The target is a heavy-metal-associated domain-containing protein from Eubacteriales.

Target sequence: MKAVLKVSGMNDSTDIREIQNVISEIEGIIASEVALKKKEVTIIYNNMYVELESIIGRIEDLGYTVI

Starting nanobody, numbered sequentially along the chain: QVKLEESGGGSVQAGGSLRLSCAASGHISDGNTMGWFRQVPGKEREGVARIKIDDGSTWYADSVRDRFTISQDNAKNTVYLQMNSLKLEDTAIYYCTLLRIIIGTVQSADRVWGQGTQVTVSS

Modelled complex:
């Protein structure tokens, strides 16, 4: 599965690392990319292991907002 | 098209309580997560609490944990935020929100916002 999320609150490379780190901890994640200028997070994942809502929740637990 | 209508905001002294309500017009069993954000003027909205509609699991920001409780009444398509032990820093506009997953070749999300309700805590 591929998802593209709009995320507010990302301002610099610290935010990129924080988001990629939390996503990488999730079982079923294949790849992720943060496009800071577009305010987008792209995620490749196996939907047999994880639901997109759970990934979104982990991002928002850090203080970012999926919009 | 789901619309969200907040109610229950107002003024209260520190240490007091308020209960916010958010009624959804439309079918929210297809929605994935409802919750509350708040905004102090000049700052970005921040998450306060959310509840996953299908299983009832909840999350709270650290600043409100143990003071605020989110709950749902599926028969009324309504979520509630019980706010106890209110502090001056809880003063903000509180927005109800619904997060929906958009299914397609590429998955995405869509977020619906209410108009906001003012909560003011005074000493």
């Amino acid at each position: 599965m591929k998802a593209v999320l709009k995320v507010s609150g990302m301002n610099d490379s610290t935010d990129i690392r924080e988001i990629q780190n939390v996503i990488s901890e999730i079982e079923g994640i294949i790849a992720s990319e943060v496009a800071l200028k577009k305010k987008e997070v792209t995620i490749i994942y196996n939907n047999m292991y994880v639901e997109l809502e759970s990934i979104i929740g982990r991002i928002e637990d850090l203080g970012y907002t999926v919009i | 098209q789901v619309k969200l209508e907040e109610s229950g905001g107002g003024s209260v002294q520190a240490g007091g309580s308020l209960r916010l309500s958010c009624a959804a017009s439309g079918h929210i069993s297809d929605g994935n997560t409802m919750g509350w954000f708040r905004q102090v003027p000049g700052k970005e909205r921040e998450g306060v609490a959310r509840i996953k509609i299908d299983d009832g699991s909840t999350w709270y920001a650290d600043s409100v944990r143990d003071r605020f409780t989110i709950s749902q009444d599926n028969a009324k398509n309504t979520v509630y935020l019980q706010m106890n032990s209110l502090k001056l820093e809880d003063t903000a506009i509180y927005y109800c929100t619904l997060l929906r997953i958009i299914i397609g070749t590429v998955q995405s999300a869509d977020r619906v916002w209410g108009q906001g309700t003012q909560v003011t805590v005074s000493s």

All structures and outcomes here come from computational prediction, and none has been tested experimentally.

We begin with R50->V/W59->Y/I101->Y/A109->S, which is predicted to impair binding severely. In the starting nanobody, R50 and W59 of CDR2 both engage target D61, through a salt bridge and a hydrogen bond respectively, while I101 of CDR3 rests against target L52 and E53. The variant has no reliable pose to inspect, but valine cannot form that salt bridge, which may be part of the problem. We keep the starting design.

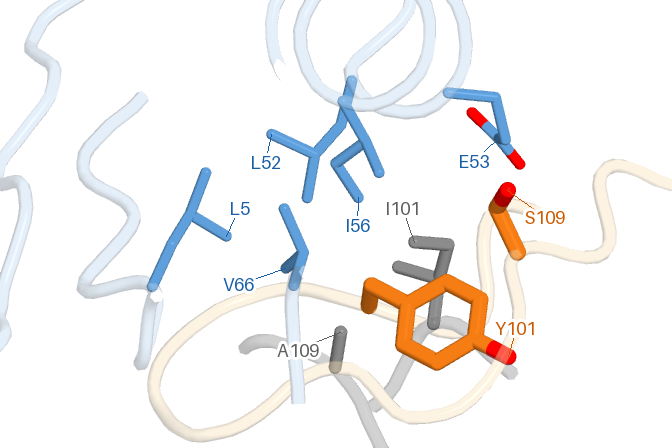
I101->Y and A109->S near target L5, L52, E53, I56 and V66, with old side chains in gray, new ones in orange and target residues in blue. In every panel, a dashed line is a polar contact in that particular model; the description keeps to bonds found in a majority of the models.

With K52->R/V106->I/D110->E, predicted binding is improved. The binder's R52 keeps the salt bridge that lysine made to target E51, and its broader guanidinium end may explain the added contact with target E53 and hydrogen bond to S54. In CDR3, I106 covers target K2, A3 and V4 as valine did, and E110 makes no lasting contact. We cannot divide the credit, but all three mutations go forward in the best design so far.

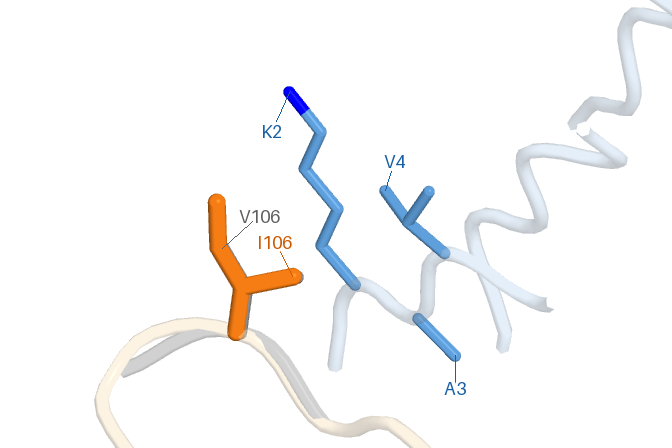
V106->I beside target K2, A3 and V4.

Round three tries R50->M/W59->Y/T105->S/R111->I, and predicted binding falls sharply. R111, in CDR3, normally forms a salt bridge with target E60, hydrogen-bonds to the backbone of V66 and lies against I67. No dependable pose emerges, but with binder R50 also replaced, two positive charges facing an acidic helix are gone, a plausible cause. We discard the variant.

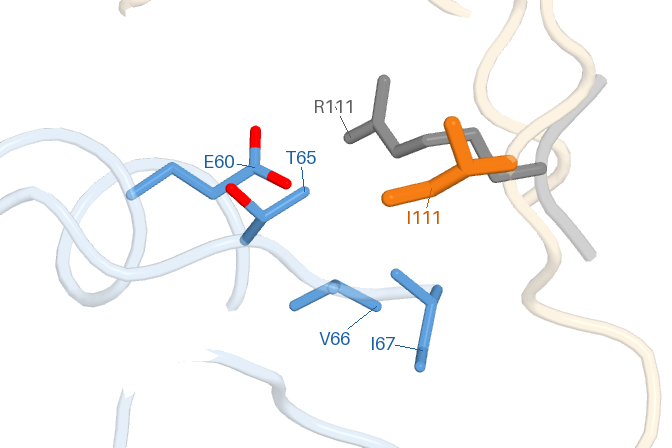
R111->I, laid onto the earlier design's pose, with target E60, T65, V66 and I67.

Next, L99->V/S108->N/A109->E is predicted to be very harmful. All three sit in CDR3, where L99 contacts target I56 and A109 grazes target L5, I56, V66 and I67. The model cannot place this variant with confidence. Valine may be too short to reach, and glutamate would bring a charge into greasy surroundings.

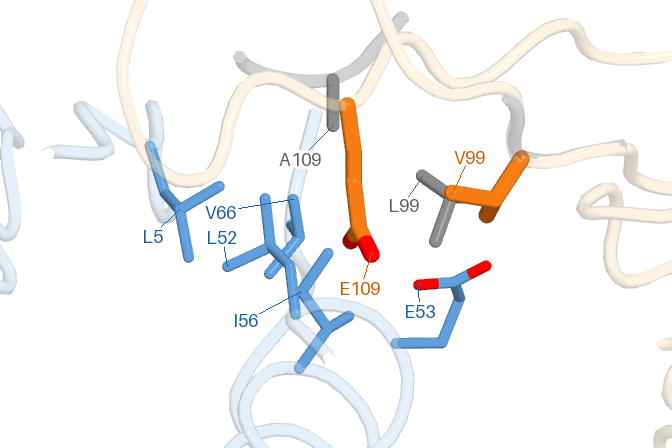
A109->E and L99->V, laid onto the earlier design's pose, near target L5, L52, E53, I56 and V66.

The combination R50->K/R52->K/L99->F/R111->K also greatly reduces predicted binding. The pose becomes uncertain even though every positive charge is kept. Lysine offers fewer hydrogen-bonding options than the arginines that faced target D61, E51 and E60, but phenylalanine could equally be crowding target I56.

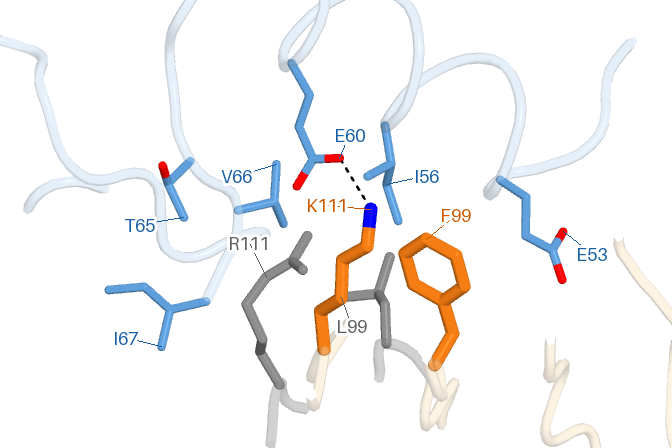
R111->K and L99->F with target E53, I56, E60, T65, V66 and I67.

In round six, D30->S/I103->R/Q107->P is predicted to weaken binding substantially. The binder's Q107 pairs backbone to backbone with target K2 and V4, as neighboring strands do in a sheet. Proline has no amide hydrogen to donate, and the bond to K2 disappears, along with binder I106's contact there. R103 gains a salt bridge to target E53, apparently too little to compensate, and S30 stays off the interface.

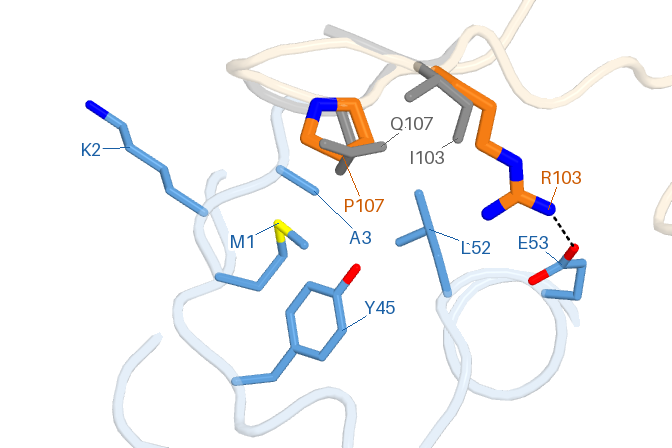
Q107->P and I103->R with target M1, K2, A3, Y45, L52 and E53.

For R50->H/Q107->Y/R111->I, the prediction is again much weaker binding. There is no trustworthy pose. Mostly neutral histidine and nonpolar isoleucine are unlikely to replace the salt bridges to target D61 and E60, and tyrosine may fit poorly where glutamine lay against target M1 and A3.

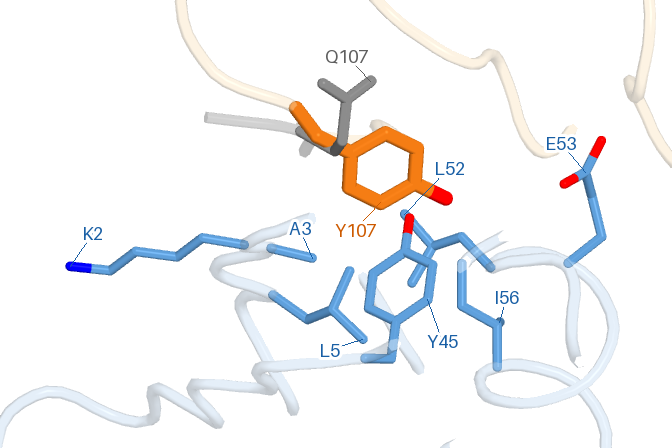
Q107->Y, laid onto the earlier design's pose, among target K2, A3, L5, Y45, L52, E53 and I56.

Then comes D30->S/N32->D/I106->V/Q107->V, with a large drop in predicted binding. The binder's V107 keeps both backbone bonds and trades contact with target M1 for L52, while V106 retains its neighbors. In CDR1, D32 gives up asparagine's hydrogen bond to target E53. These modest shifts do not clearly explain so large a loss, and the round-two design stays.

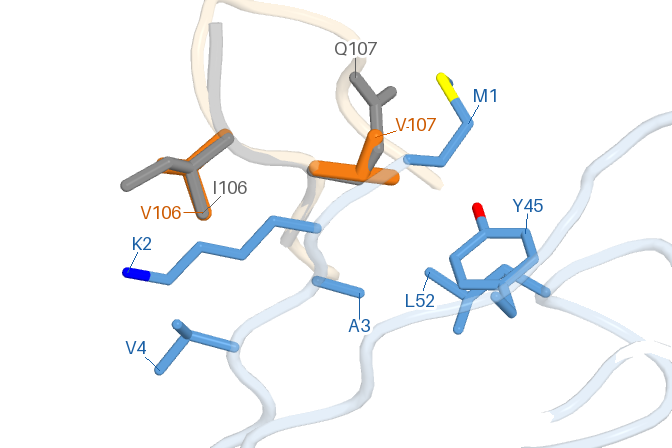
Q107->V and I106->V beside target M1, K2, A3, V4, Y45 and L52.

N32->R/I101->R/R111->Y is predicted to be strongly harmful. Arginines near target E53 might look attractive, but the binder's I101 also supplies nonpolar contact with target L52, and tyrosine cannot reproduce R111's salt bridge to target E60. Either could matter, though without a settled pose we can only infer.

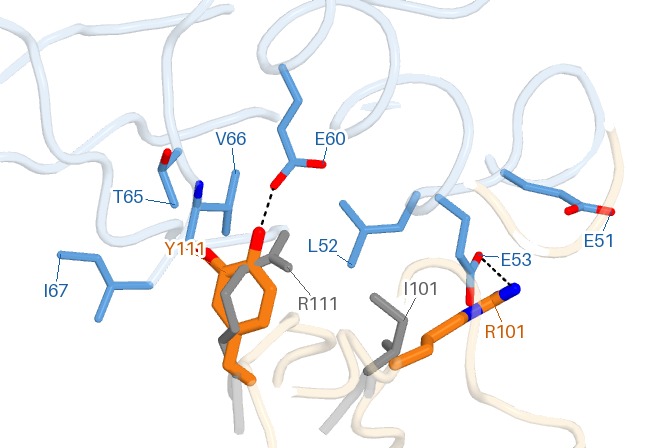
R111->Y and I101->R with target E51, L52, E53, E60, T65, V66 and I67.

In round ten, R50->D/Q107->P/S108->K leaves predicted binding far lower. The model finds no convincing arrangement. Aspartate would put a negative charge opposite target D61, and proline again removes a backbone donor facing the target's first strand, so we have two likely liabilities.

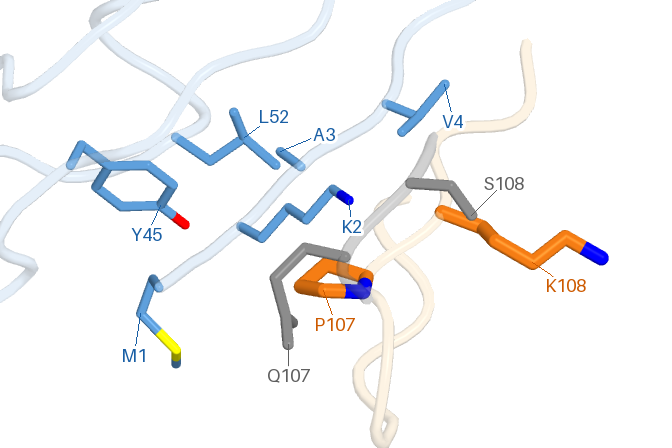
Q107->P and S108->K, laid onto the earlier design's pose, near target M1, K2, A3, V4, Y45 and L52.

We turn to G31->S/W59->R/A109->V, which is predicted to improve binding. The binder's R59 replaces tryptophan's hydrogen bond and packing with a second salt bridge to target D61. V109 sits against target V66 and I67, which alanine only brushed, and S31 makes no stable contact. Binder I101 and Q107 also gain contacts with target I56 and L52, respectively. Better charge pairing and fuller packing may both contribute, and this becomes the best design so far.

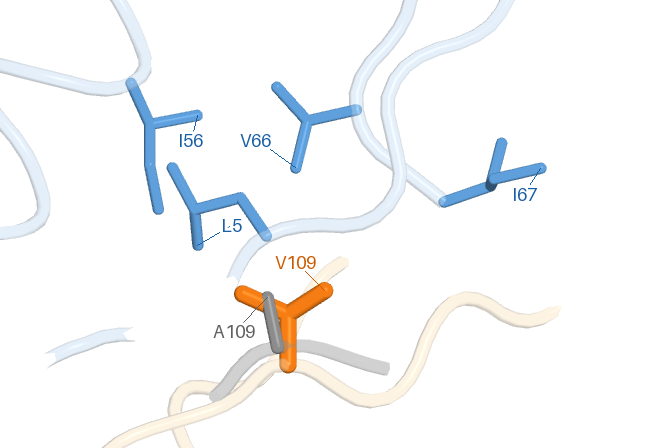
A109->V among target L5, I56, V66 and I67.

From there, R59->W/I106->V/Q107->P/S108->T is predicted to impair binding heavily. Tryptophan touches target D61 without a salt bridge. P107 loses both backbone bonds to target K2 and V4, V106 hardly reaches the strand, and binder V109 comes away from target V66 and I67. This stretch of CDR3 seems to loosen as a unit, and we set the variant aside.

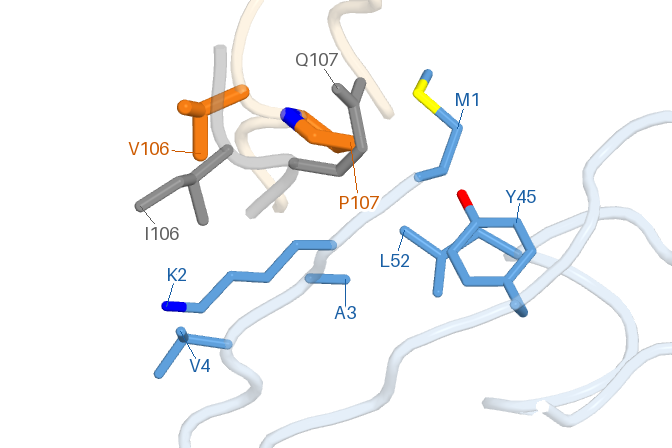
Q107->P and I106->V with target M1, K2, A3, V4, Y45 and L52.

Predicted binding is also much reduced by R52->S/R59->Y/Q107->F/V109->W. The binder's R52 had been bridging to target E51 and E53, and R59 to target D61, and neither replacement is charged. Two large rings also enter CDR3 where it meets the target's strands. Crowding is possible, but the pose is too uncertain to tell.

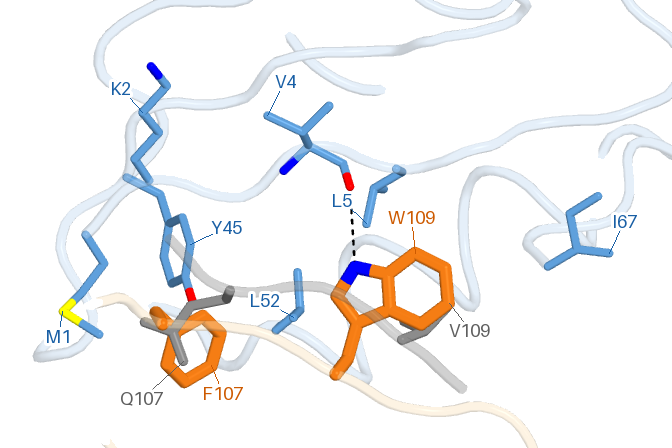
Q107->F and V109->W near target M1, K2, V4, L5, Y45, L52 and I67.

Round fourteen, N32->R/R50->N/V109->Y, is predicted to be very harmful. The binder's Y109 actually gains contacts, touching target L5 and hydrogen-bonding to the backbone of K6 and I67. But N50 lets go of target G57 and D61, R32 touches target E53 without a hydrogen bond, and binder I101 and I106 lose target I56 and K2, respectively. New contacts at one spot apparently do not repay losses across the rest.

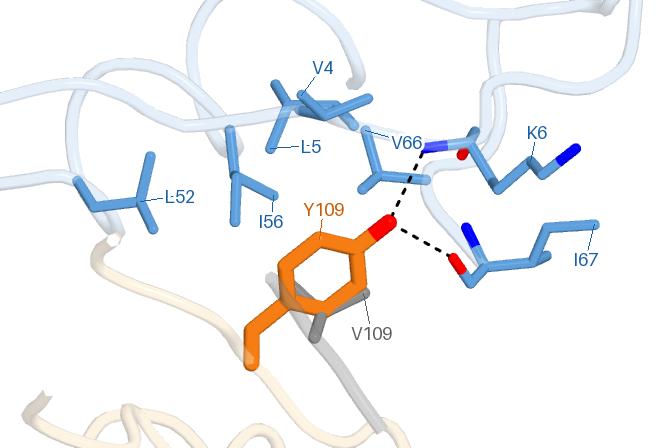
V109->Y with target V4, L5, K6, L52, I56, V66 and I67.

With R59->K/L99->V/V109->I, predicted binding drops steeply. These are conservative mutations, yet no reliable pose remains. As in round four, valine at binder position 99 may fall short of target I56, although lysine opposite target D61 or the extra bulk beside target V66 and I67 could also contribute. We stay with the round-eleven design.

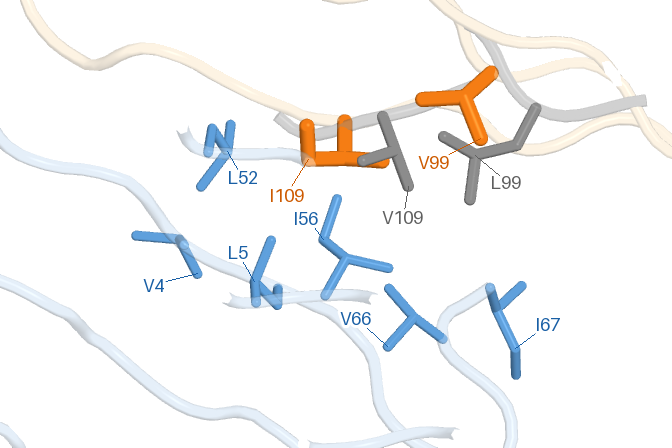
V109->I and L99->V near target V4, L5, L52, I56, V66 and I67.

Now N32->D/I103->Q/T105->S/S108->T is predicted to be helpful. The binder's D32 loses the hydrogen bond to target E53, Q103 has no lasting contact, and S105 and T108 only skim target K2 and V4. Elsewhere, binder Q107 gains a hydrogen bond to target Y45, and binder D54 no longer sits near the like-charged target E53. The effect may be indirect, since the mutated residues' own contacts do not explain it. We keep all four, and learn that N32->D is tolerable here, though it was part of round eight's loss.

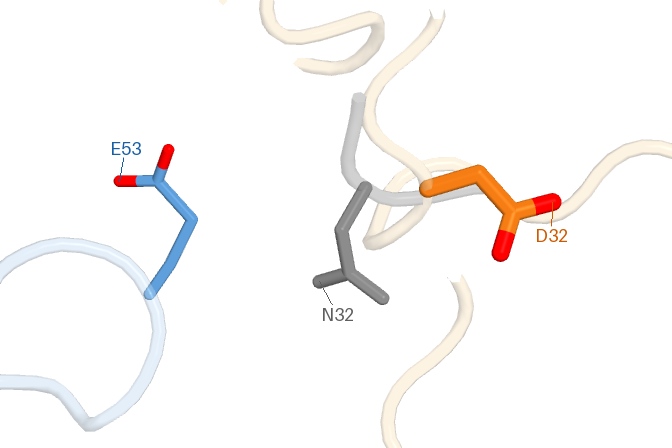
N32->D near target E53.

The round-sixteen design is the best overall, combining rounds two, eleven and sixteen, with a confidently modelled interface and far better predicted binding than the start.

Final sequence: QVKLEESGGGSVQAGGSLRLSCAASGHISDSDTMGWFRQVPGKEREGVARIRIDDGSTRYADSVRDRFTISQDNAKNTVYLQMNSLKLEDTAIYYCTLLRIIQGSIQTVERVWGQGTQVTVSS

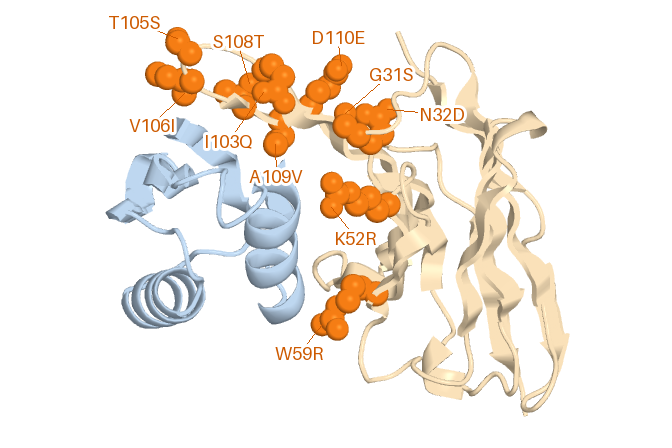
The whole final complex, with the target in pale blue, the binder in pale orange and side chains that differ from the start as orange spheres.

So what does this target want? The predictions favor arginines along its acidic helix: binder R50 and R59 at target D61, R52 at target E51 and E53, and R111 at target E60. They also favor medium-sized aliphatic side chains in CDR3: L99 and I101 against target I56, I106 along target K2 to V4, and V109 against target V66 and I67. The binder's Q107 pairs its backbone with the target's first strand and hydrogen-bonds to Y45, while its framework residues F37 and W113 rest on target T65.

The predictions argue against replacing binder R50, L99 or R111, even conservatively, against proline at 107, and against large rings at 101, 107 or 109 or a negative charge at 109. Since mutations always came in groups, these are patterns across variants, and no single substitution has been judged on its own.